User: The target is large ribosomal subunit protein uL22: MPPVRALAKSLSASQKRLKPILDLVRGRRVDDALVQLSLLPSPWAKTVAKVVASAAANAENNMLMNRDNLRIIHISADNAKSLKRFRPRARGRIGKIIKRSSHVMVVVDEDEDRS

The starting design is a 71-residue minibinder: SVSERVNFIAEQAYELGGDERLARVARDYLAFLLRNGRMSEEDVRRMISILSRKYPNVDWDEVERAVLASQ

Here is the predicted structure of the unmutated complex.
């Protein structure tokens, strides 16, 4: 019944850091996207690759879709809640640390062959 | 069914990012289904009618216009 997997994870990267990586894979075939991500030096590319791979595995195993035909229909990141940390115990070192995080959503589905 | 698939994706998007995420995801997925021939324009309008009752704060007129313009 649930077809294509949209899978989101709370990531330690902001939407701003993720956007260039997401733009590289948006609309691509899953297999091509995973190869491209594996070539990037950024650790966030590995994290995005895990999300894409999870969506593809769900589509293949649960929906019996043909892995070769899977395409990334939608991929985006939204900001999650910011983490705030205060260190009131230090001598005059009261500071606010904001650690941004994101939820990534991936939708994959079989695309009709246009060739 | 395709309608059940759209509903599931919409629920996931809403849980992650509320109305704004849902609108973007629904727009992309419905446009894909229309272009792919898996939904007709009538099917898209019917699906949007269903979604508008569940998620009334989304601007579904804008979503519909964007999806139909993507042909």
């Amino acid at each position: 019944m649930p077809p294509v997997r949209a899978l989101a994870k709370s990531l330690s990267a902001s939407q701003k850091r993720l956007k260039p990586i997401l733009d590289l894979v948006r609309g691509r075939r899953v297999d091509d996207a995973l190869v491209q991500l594996s070539l990037l030096p950024s650790p966030w590319a590995k994290t995005v690759a895990k999300v894409v791979a999870s969506a593809a595995a769900n589509a293949e195993n649960n929906m019996l879709m043909n892995r070769d035909n899977l395409r990334i229909i939608h991929i985006s990141a939204d900001n999650a809640k910011s983490l705030k940390r205060f260190r009131p115990r230090a001598r005059g070192r009261i500071g606010k640390i904001i650690k941004r995080s994101s939820h990534v959503m991936v939708v994959v589905d079989e695309d009709e062959d246009r060739s | 069914s395709v309608s059940e698939r759209v509903n599931f994706i919409a629920e996931q998007a809403y849980e992650l990012g509320g109305d704004e995420r849902l609108a973007r995801v629904a727009r992309d997925y419905l446009a894909f289904l229309l272009r792919n021939g898996r939904m007709s324009e009538e099917d898209v309008r019917r699906m949007i009618s269903i979604l508008s009752r569940k998620y009334p704060n989304v601007d579904w007129d804008e979503v519909e216009r964007a999806v139909l313009a993507s042909q």

Where do they meet?

Advisor: The binder's first two helices lie across target strands carrying His74, Met105 and Val107, flanked by the acidic Asp78 and Asp109, with the target's N-terminus alongside. All structures and binding outcomes here come from prediction, not measurement. Each step swaps binder residues in the best design so far, called the reference.

User: True or false: I9K is predicted to outperform the starting design.

Advisor: False, it is predicted to do far worse. Ile9, in the binder's first helix, rests against the target's Val4 and Val107. With lysine, no reliable complex emerges, probably because a charge is costly to bury among valines.

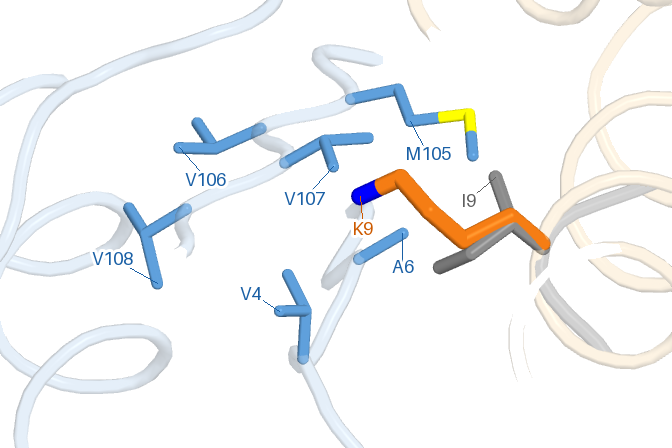
I9K overlaid on the earlier pose near target Val4 and Val107, with the old side chain gray, the new one orange and target residues blue. Each close-up shows one of several predicted models, with close polar atoms joined by dashes; some don't hold up in repeat predictions, and the text doesn't count them.

User: Could F8A boost binding?

Advisor: Yes, it is predicted to, and it becomes the reference. The binder's Phe8, in the first helix, touches the target's Pro2 and Arg5, while alanine keeps only Pro2. The binder's Leu16 also loses the target's Ala8. Lost contacts don't explain a gain, though a smaller side chain may accommodate the target's N-terminus more easily.

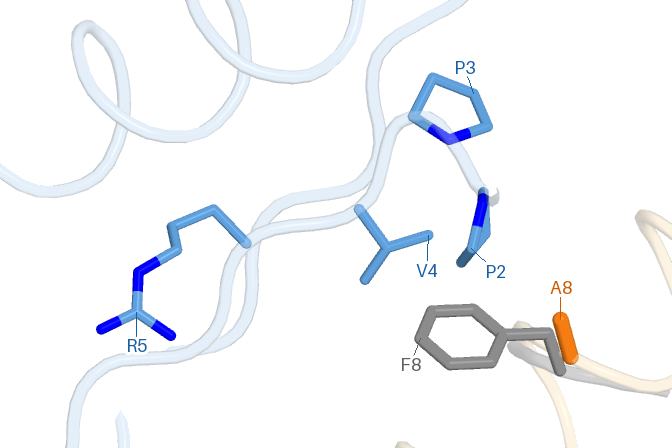
F8A beside target Pro2 and Arg5.

User: Up, down or flat: how does R24H/V25N affect predicted binding?

Advisor: Down, sharply. In the binder's second helix, Arg24 pairs with the target's Asp78, and Val25 sits against its His74 and Met105. The variant cannot be placed with confidence. Losing a salt bridge or making a nonpolar contact polar could each be responsible.

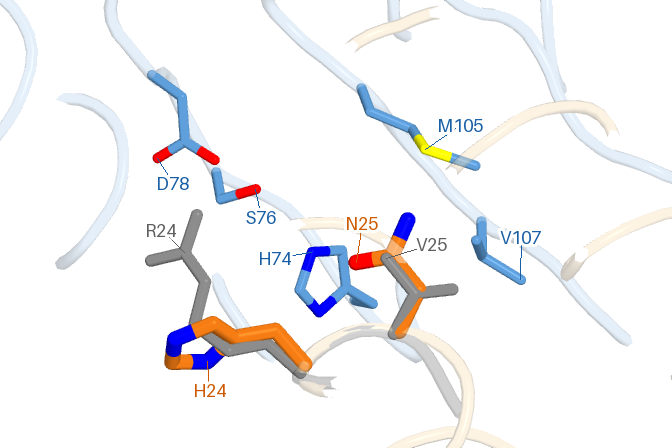
R24H/V25N overlaid on the earlier pose near target His74, Asp78 and Met105.

User: Is A8S/R38N an improvement over the reference?

Advisor: No, it's a large predicted step backward. The binder's Ser8 touches the target's Pro2 as alanine does, but asparagine in place of the loop residue Arg38 gives up a salt bridge to the target's Asp109. The binder's Arg5 also loses the target's Pro3. The missing charge is a plausible cause, though neither swap is isolated.

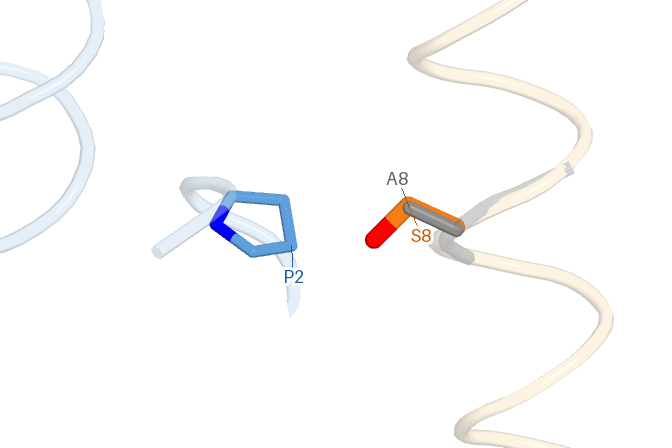
A8S beside target Pro2.

User: True or false: L16A/V25M would beat the reference.

Advisor: False, it is expected to fall far short. The binder's Leu16, in the first helix, and Val25 both lean on the target's Met105, and the variant has no dependable docking. Alanine may leave a gap, methionine may crowd its neighbors, or both.

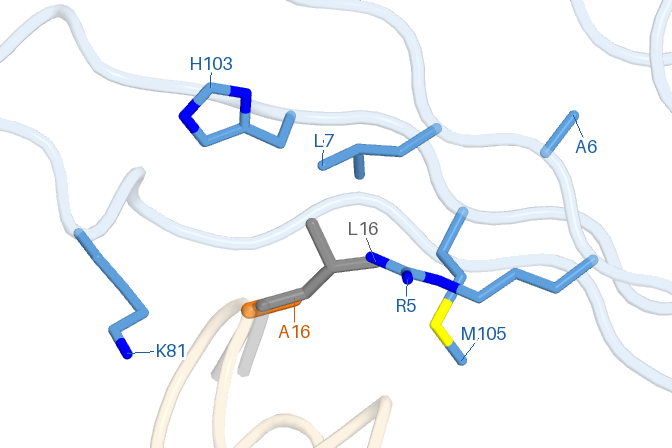
L16A near target His103 and Met105.

User: Could V25Y strengthen binding?

Advisor: No, predicted binding drops steeply, and the binder's placement becomes uncertain. This swap comes alone, so position 25 itself is sensitive. The space against the target's His74 and Met105 seems to suit a compact, nonpolar valine much better than an aromatic ring.

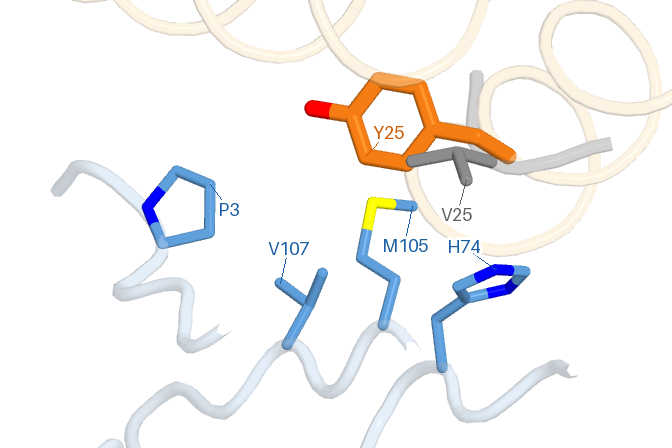
V25Y near target His74, Met105 and Val107.

User: Up, down or flat for R21M/S52A?

Advisor: Up in the prediction, and both swaps carry forward. The binder's Arg21, in the second helix, forms a salt bridge with the target's Asp78 and hydrogen bonds with its Ser76 and His103. Methionine drops these but still lies against Asp78 and Met105, perhaps supplying the packing without the cost of burying a charge. The binder's Glu20 now sits near the like-charged Asp78. Position 52, in the third helix, makes no lasting target contact either way, though alanine could stabilize that helix and share the credit.

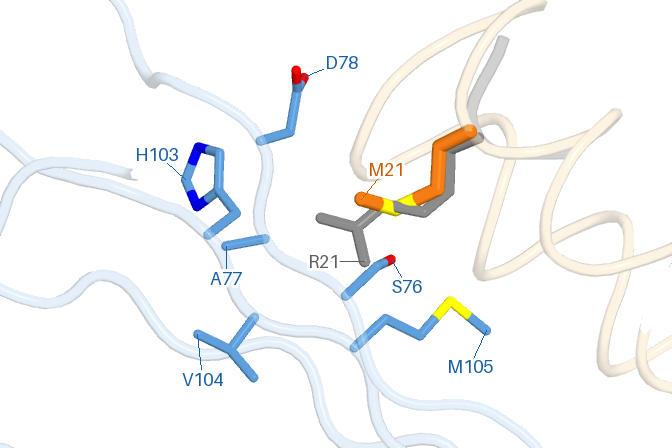
R21M among target Ser76, Asp78, His103 and Met105.

User: Does Y29K improve on the reference?

Advisor: No, it's a major predicted setback. Tyr29, in the binder's second helix, lies against the target's Ile73, Val107 and Asp109 and hydrogen bonds to that aspartate. Lysine yields no trustworthy complex. It could in principle pair with the acid, but probably cannot replace the ring's nonpolar packing.

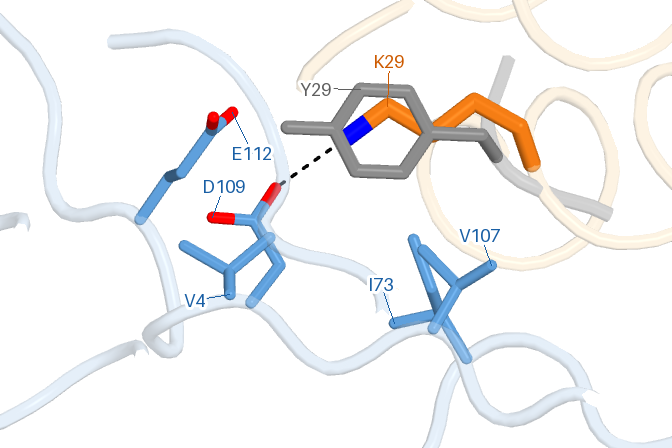
Y29K near target Ile73, Val107 and Asp109.

User: True or false: I50R would outperform the reference.

Advisor: False, the two are predicted to roughly tie, so the reference stays. Position 50 is in the binder's third helix, where neither isoleucine nor arginine keeps a contact with the target.

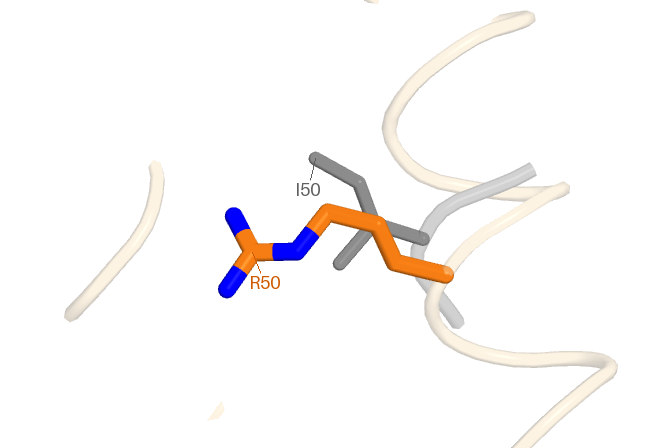
I50R, with no target residue close enough to draw.

User: Could L16V/R38K boost binding?

Advisor: No, predicted binding stays about level, and neither swap is kept. Like leucine, the binder's Val16 touches the target's His103 and Met105, and it adds the target's Leu7. The binder's Lys38 loses the salt bridge to the target's Asp109. Positive charge nearby may be enough, or valine may offset a loss.

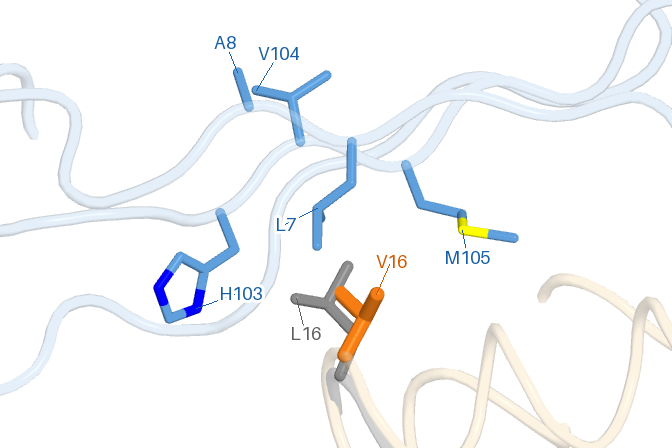
L16V near target Leu7, His103 and Met105.

User: Which way does R38D move binding: up, down or flat?

Advisor: Down, by a wide predicted margin. The binder's Arg38 and Arg5 both pair with the target's Asp109 in the reference, and both bridges vanish. An aspartate is likely repelled by this acidic stretch. Together with the lysine result, that suggests charge matters at position 38.

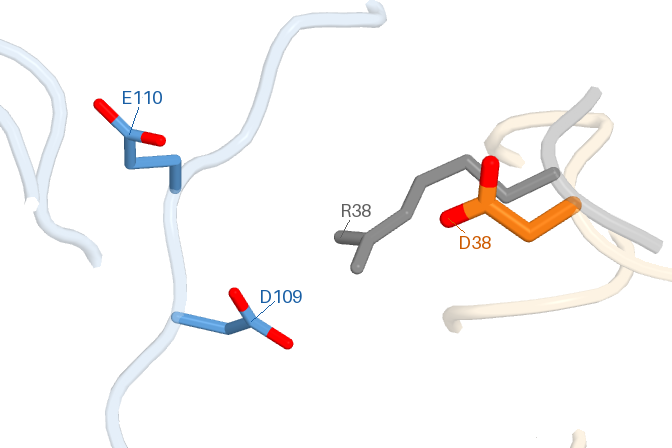
R38D near target Asp109 and Glu110.

User: Is Q12A/R38Y an improvement?

Advisor: No, it is predicted to be much worse, with no settled binding arrangement. The swaps remove Gln12, which touches the target's Pro3 from the binder's first helix, and the charge that pairs with the target's Asp109. The latter fits the other results at position 38, but Ala12 may contribute.

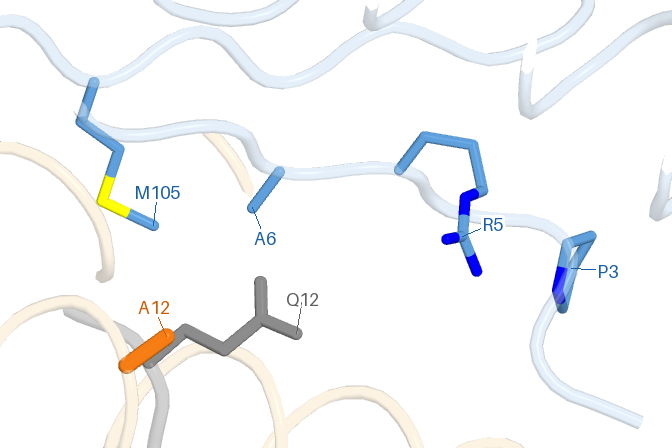
Q12A near target Pro3 and Arg5.

User: True or false: R5E/Y29F would bind better than the reference.

Advisor: False, it is predicted to underperform. In the binder's first helix, Glu5 turns a salt bridge with the target's Asp109 into a meeting of like charges. The binder's Phe29 keeps the target's Val107 but loses Ile73 and, lacking a hydroxyl, the hydrogen bond to Asp109. Either swap could account for the decline.

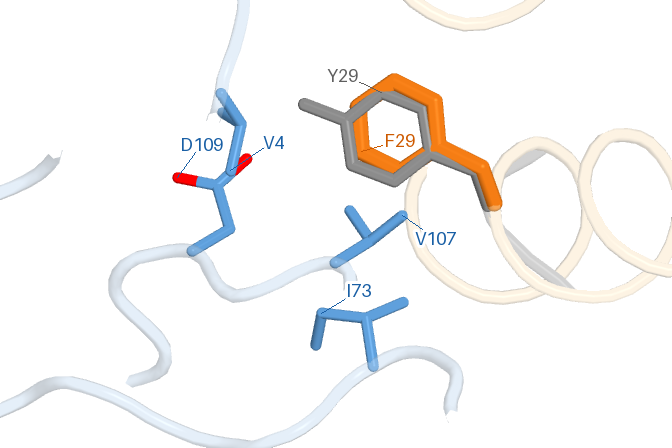
Y29F near target Ile73, Val107 and Asp109.

User: Could L16V/Y29H raise affinity?

Advisor: No, predicted affinity falls a long way. The binder's His29 still touches the target's Ile73 and hydrogen bonds to Asp109, but loses Val107. The binder's Val16 trades the target's His103 for Leu7, and a new bridge from the binder's Arg38 to the target's Glu112 brings no rescue. Since L16V is tolerated alongside R38K, histidine is the likelier cause, suggesting the hydrogen bond alone is insufficient.

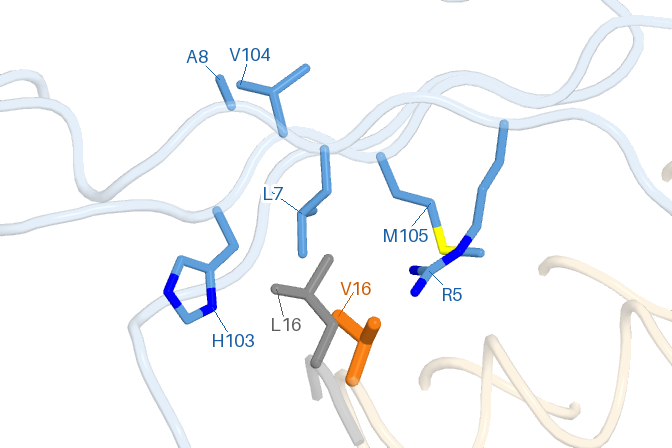
L16V near target Leu7, His103 and Met105.

User: Up, down or flat with D28E/R35F?

Advisor: Down, heavily, in the prediction. Both are in the binder's second helix. Glu28 touches and hydrogen bonds to the target's His74 just as aspartate does, and neither Arg35 nor Phe35 holds a stable target contact. The contacts leave this drop unexplained.

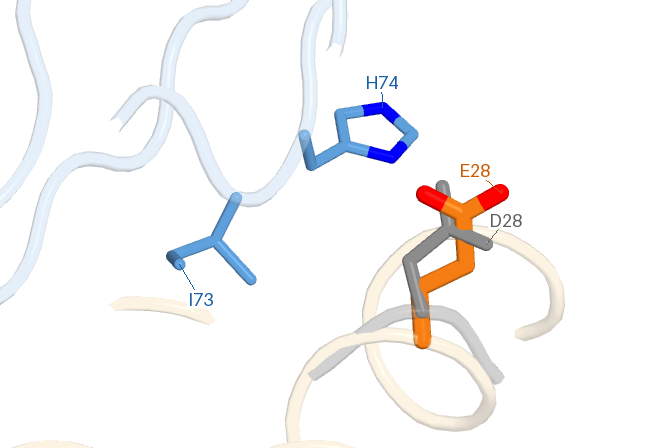
D28E beside target Ile73 and His74.

User: Is F32W better than the reference?

Advisor: No, it's predicted to be far worse. Phe32, in the binder's second helix, meets the target's Ile73, Asp109 and Asp111. Tryptophan keeps Ile73 and Asp109 but exchanges Asp111 for Glu110, while the binder's Asn36 and Arg38 pick up the target's Glu112. The larger ring may distort the fit, although the contacts show no clear defect.

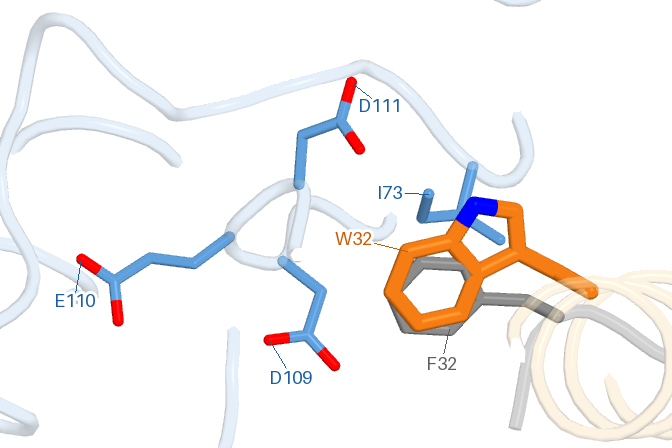
F32W among target Ile73, Asp109, Glu110 and Asp111.

User: True or false: R5K/I9Y would outperform the reference.

Advisor: False, it is expected to trail far behind, with no convincing docked structure. The binder's Lys5 retains the charge with which arginine pairs with the target's Asp109, while Tyr9 replaces the isoleucine against the target's Val107 with a bulky ring. Given I9K, position 9 is the stronger suspect, but it isn't isolated here.

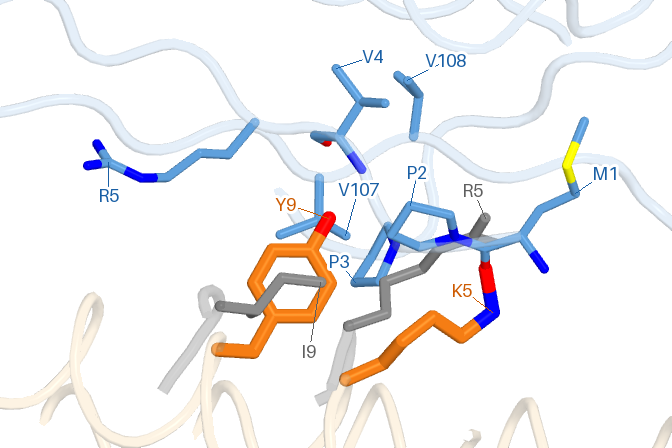
R5K/I9Y near the target's N-terminal residues and Val107.

User: Could E20R/R24E boost binding?

Advisor: Yes, predicted binding improves, and this becomes the reference. Both positions are in the binder's second helix. Replacing Glu20 removes a like charge near the target's Asp78, and Arg20 just grazes the target's Gln15. The binder's Arg24 by now only brushes the target's His74, Ser76, Ala77 and Asp78, and Glu24 brushes just His74 and Ser76. Relieved repulsion may explain the gain, and the new pair could also stabilize the helix, but their contributions can't be separated.

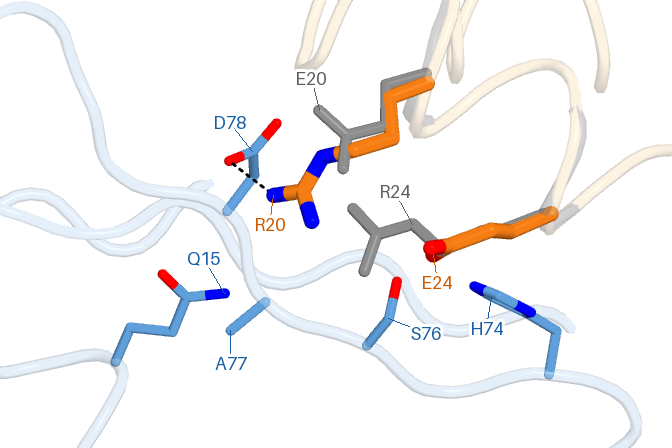
E20R/R24E near target Gln15, His74, Ser76 and Asp78.

User: Up, down or flat: what does Y29R/R38L do?

Advisor: Down, with a large predicted loss and no reliable placement. The binder gives up both Tyr29, which packs against the target's Val107 and hydrogen bonds to Asp109, and the Arg38 bridge to that same aspartate. Earlier swaps suggest either loss could hurt.

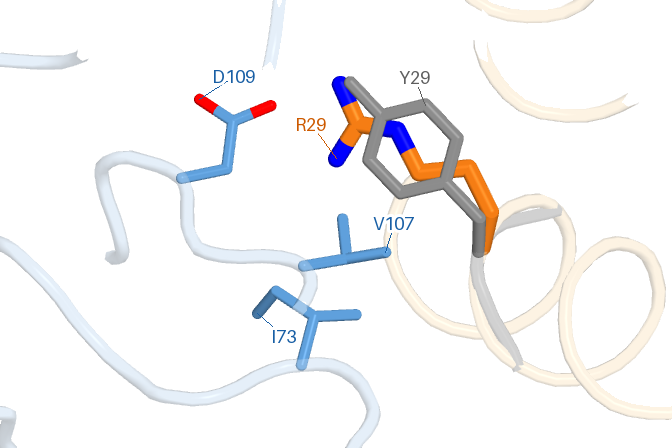
Y29R overlaid on the earlier pose near target Ile73, Val107 and Asp109.

User: Which design comes out best overall?

Advisor: The one carrying F8A/E20R/R21M/R24E/S52A: SVSERVNAIAEQAYELGGDRMLAEVARDYLAFLLRNGRMSEEDVRRMISILARKYPNVDWDEVERAVLASQ

It is predicted to bind far better than the start, with a confidently modelled interface.

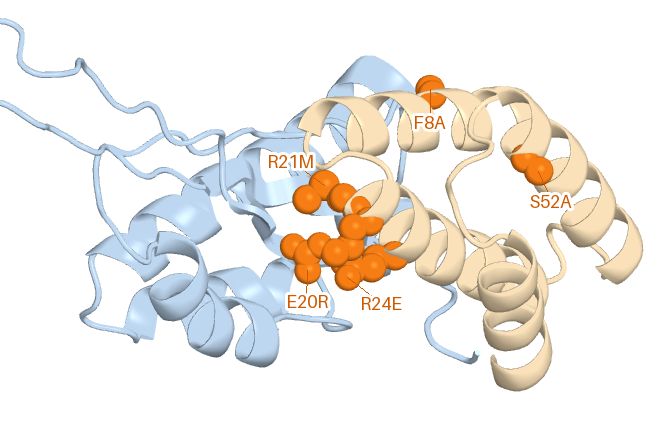
The whole final complex, with the target pale blue, the binder pale orange and side chains that differ from the start as orange spheres.

User: What does this target want from a binder?

Advisor: The predictions favor well-fitted nonpolar side chains over the target's Met105 and Val107. The binder's Ala13, Leu16, Met21 and Val25 gather around Met105, and its Ile9 and Tyr29 cover Val107. Valine appears tolerable at position 16. Tyrosine at 29 offers both packing and a hydrogen bond to the target's Asp109, and every variant replacing it fares worse.

At the target's acidic end, the predictions favor the binder's Phe32 against Ile73, Asp109 and Asp111, and a positive residue at binder position 38. In the final model, the binder's Arg35 and Asn36 also engage Asp111, and its Asp28 hydrogen bonds to the target's His74. Alanine is preferred to phenylalanine at binder position 8, and moving the acid away from position 20 may help near the target's Asp78.

They disfavor lysine at binder positions 9 and 29, a larger ring at 32, tyrosine at 25, and acids facing the target's Asp109. Extra contacts alone are a poor guide, since each predicted improvement here gives some up.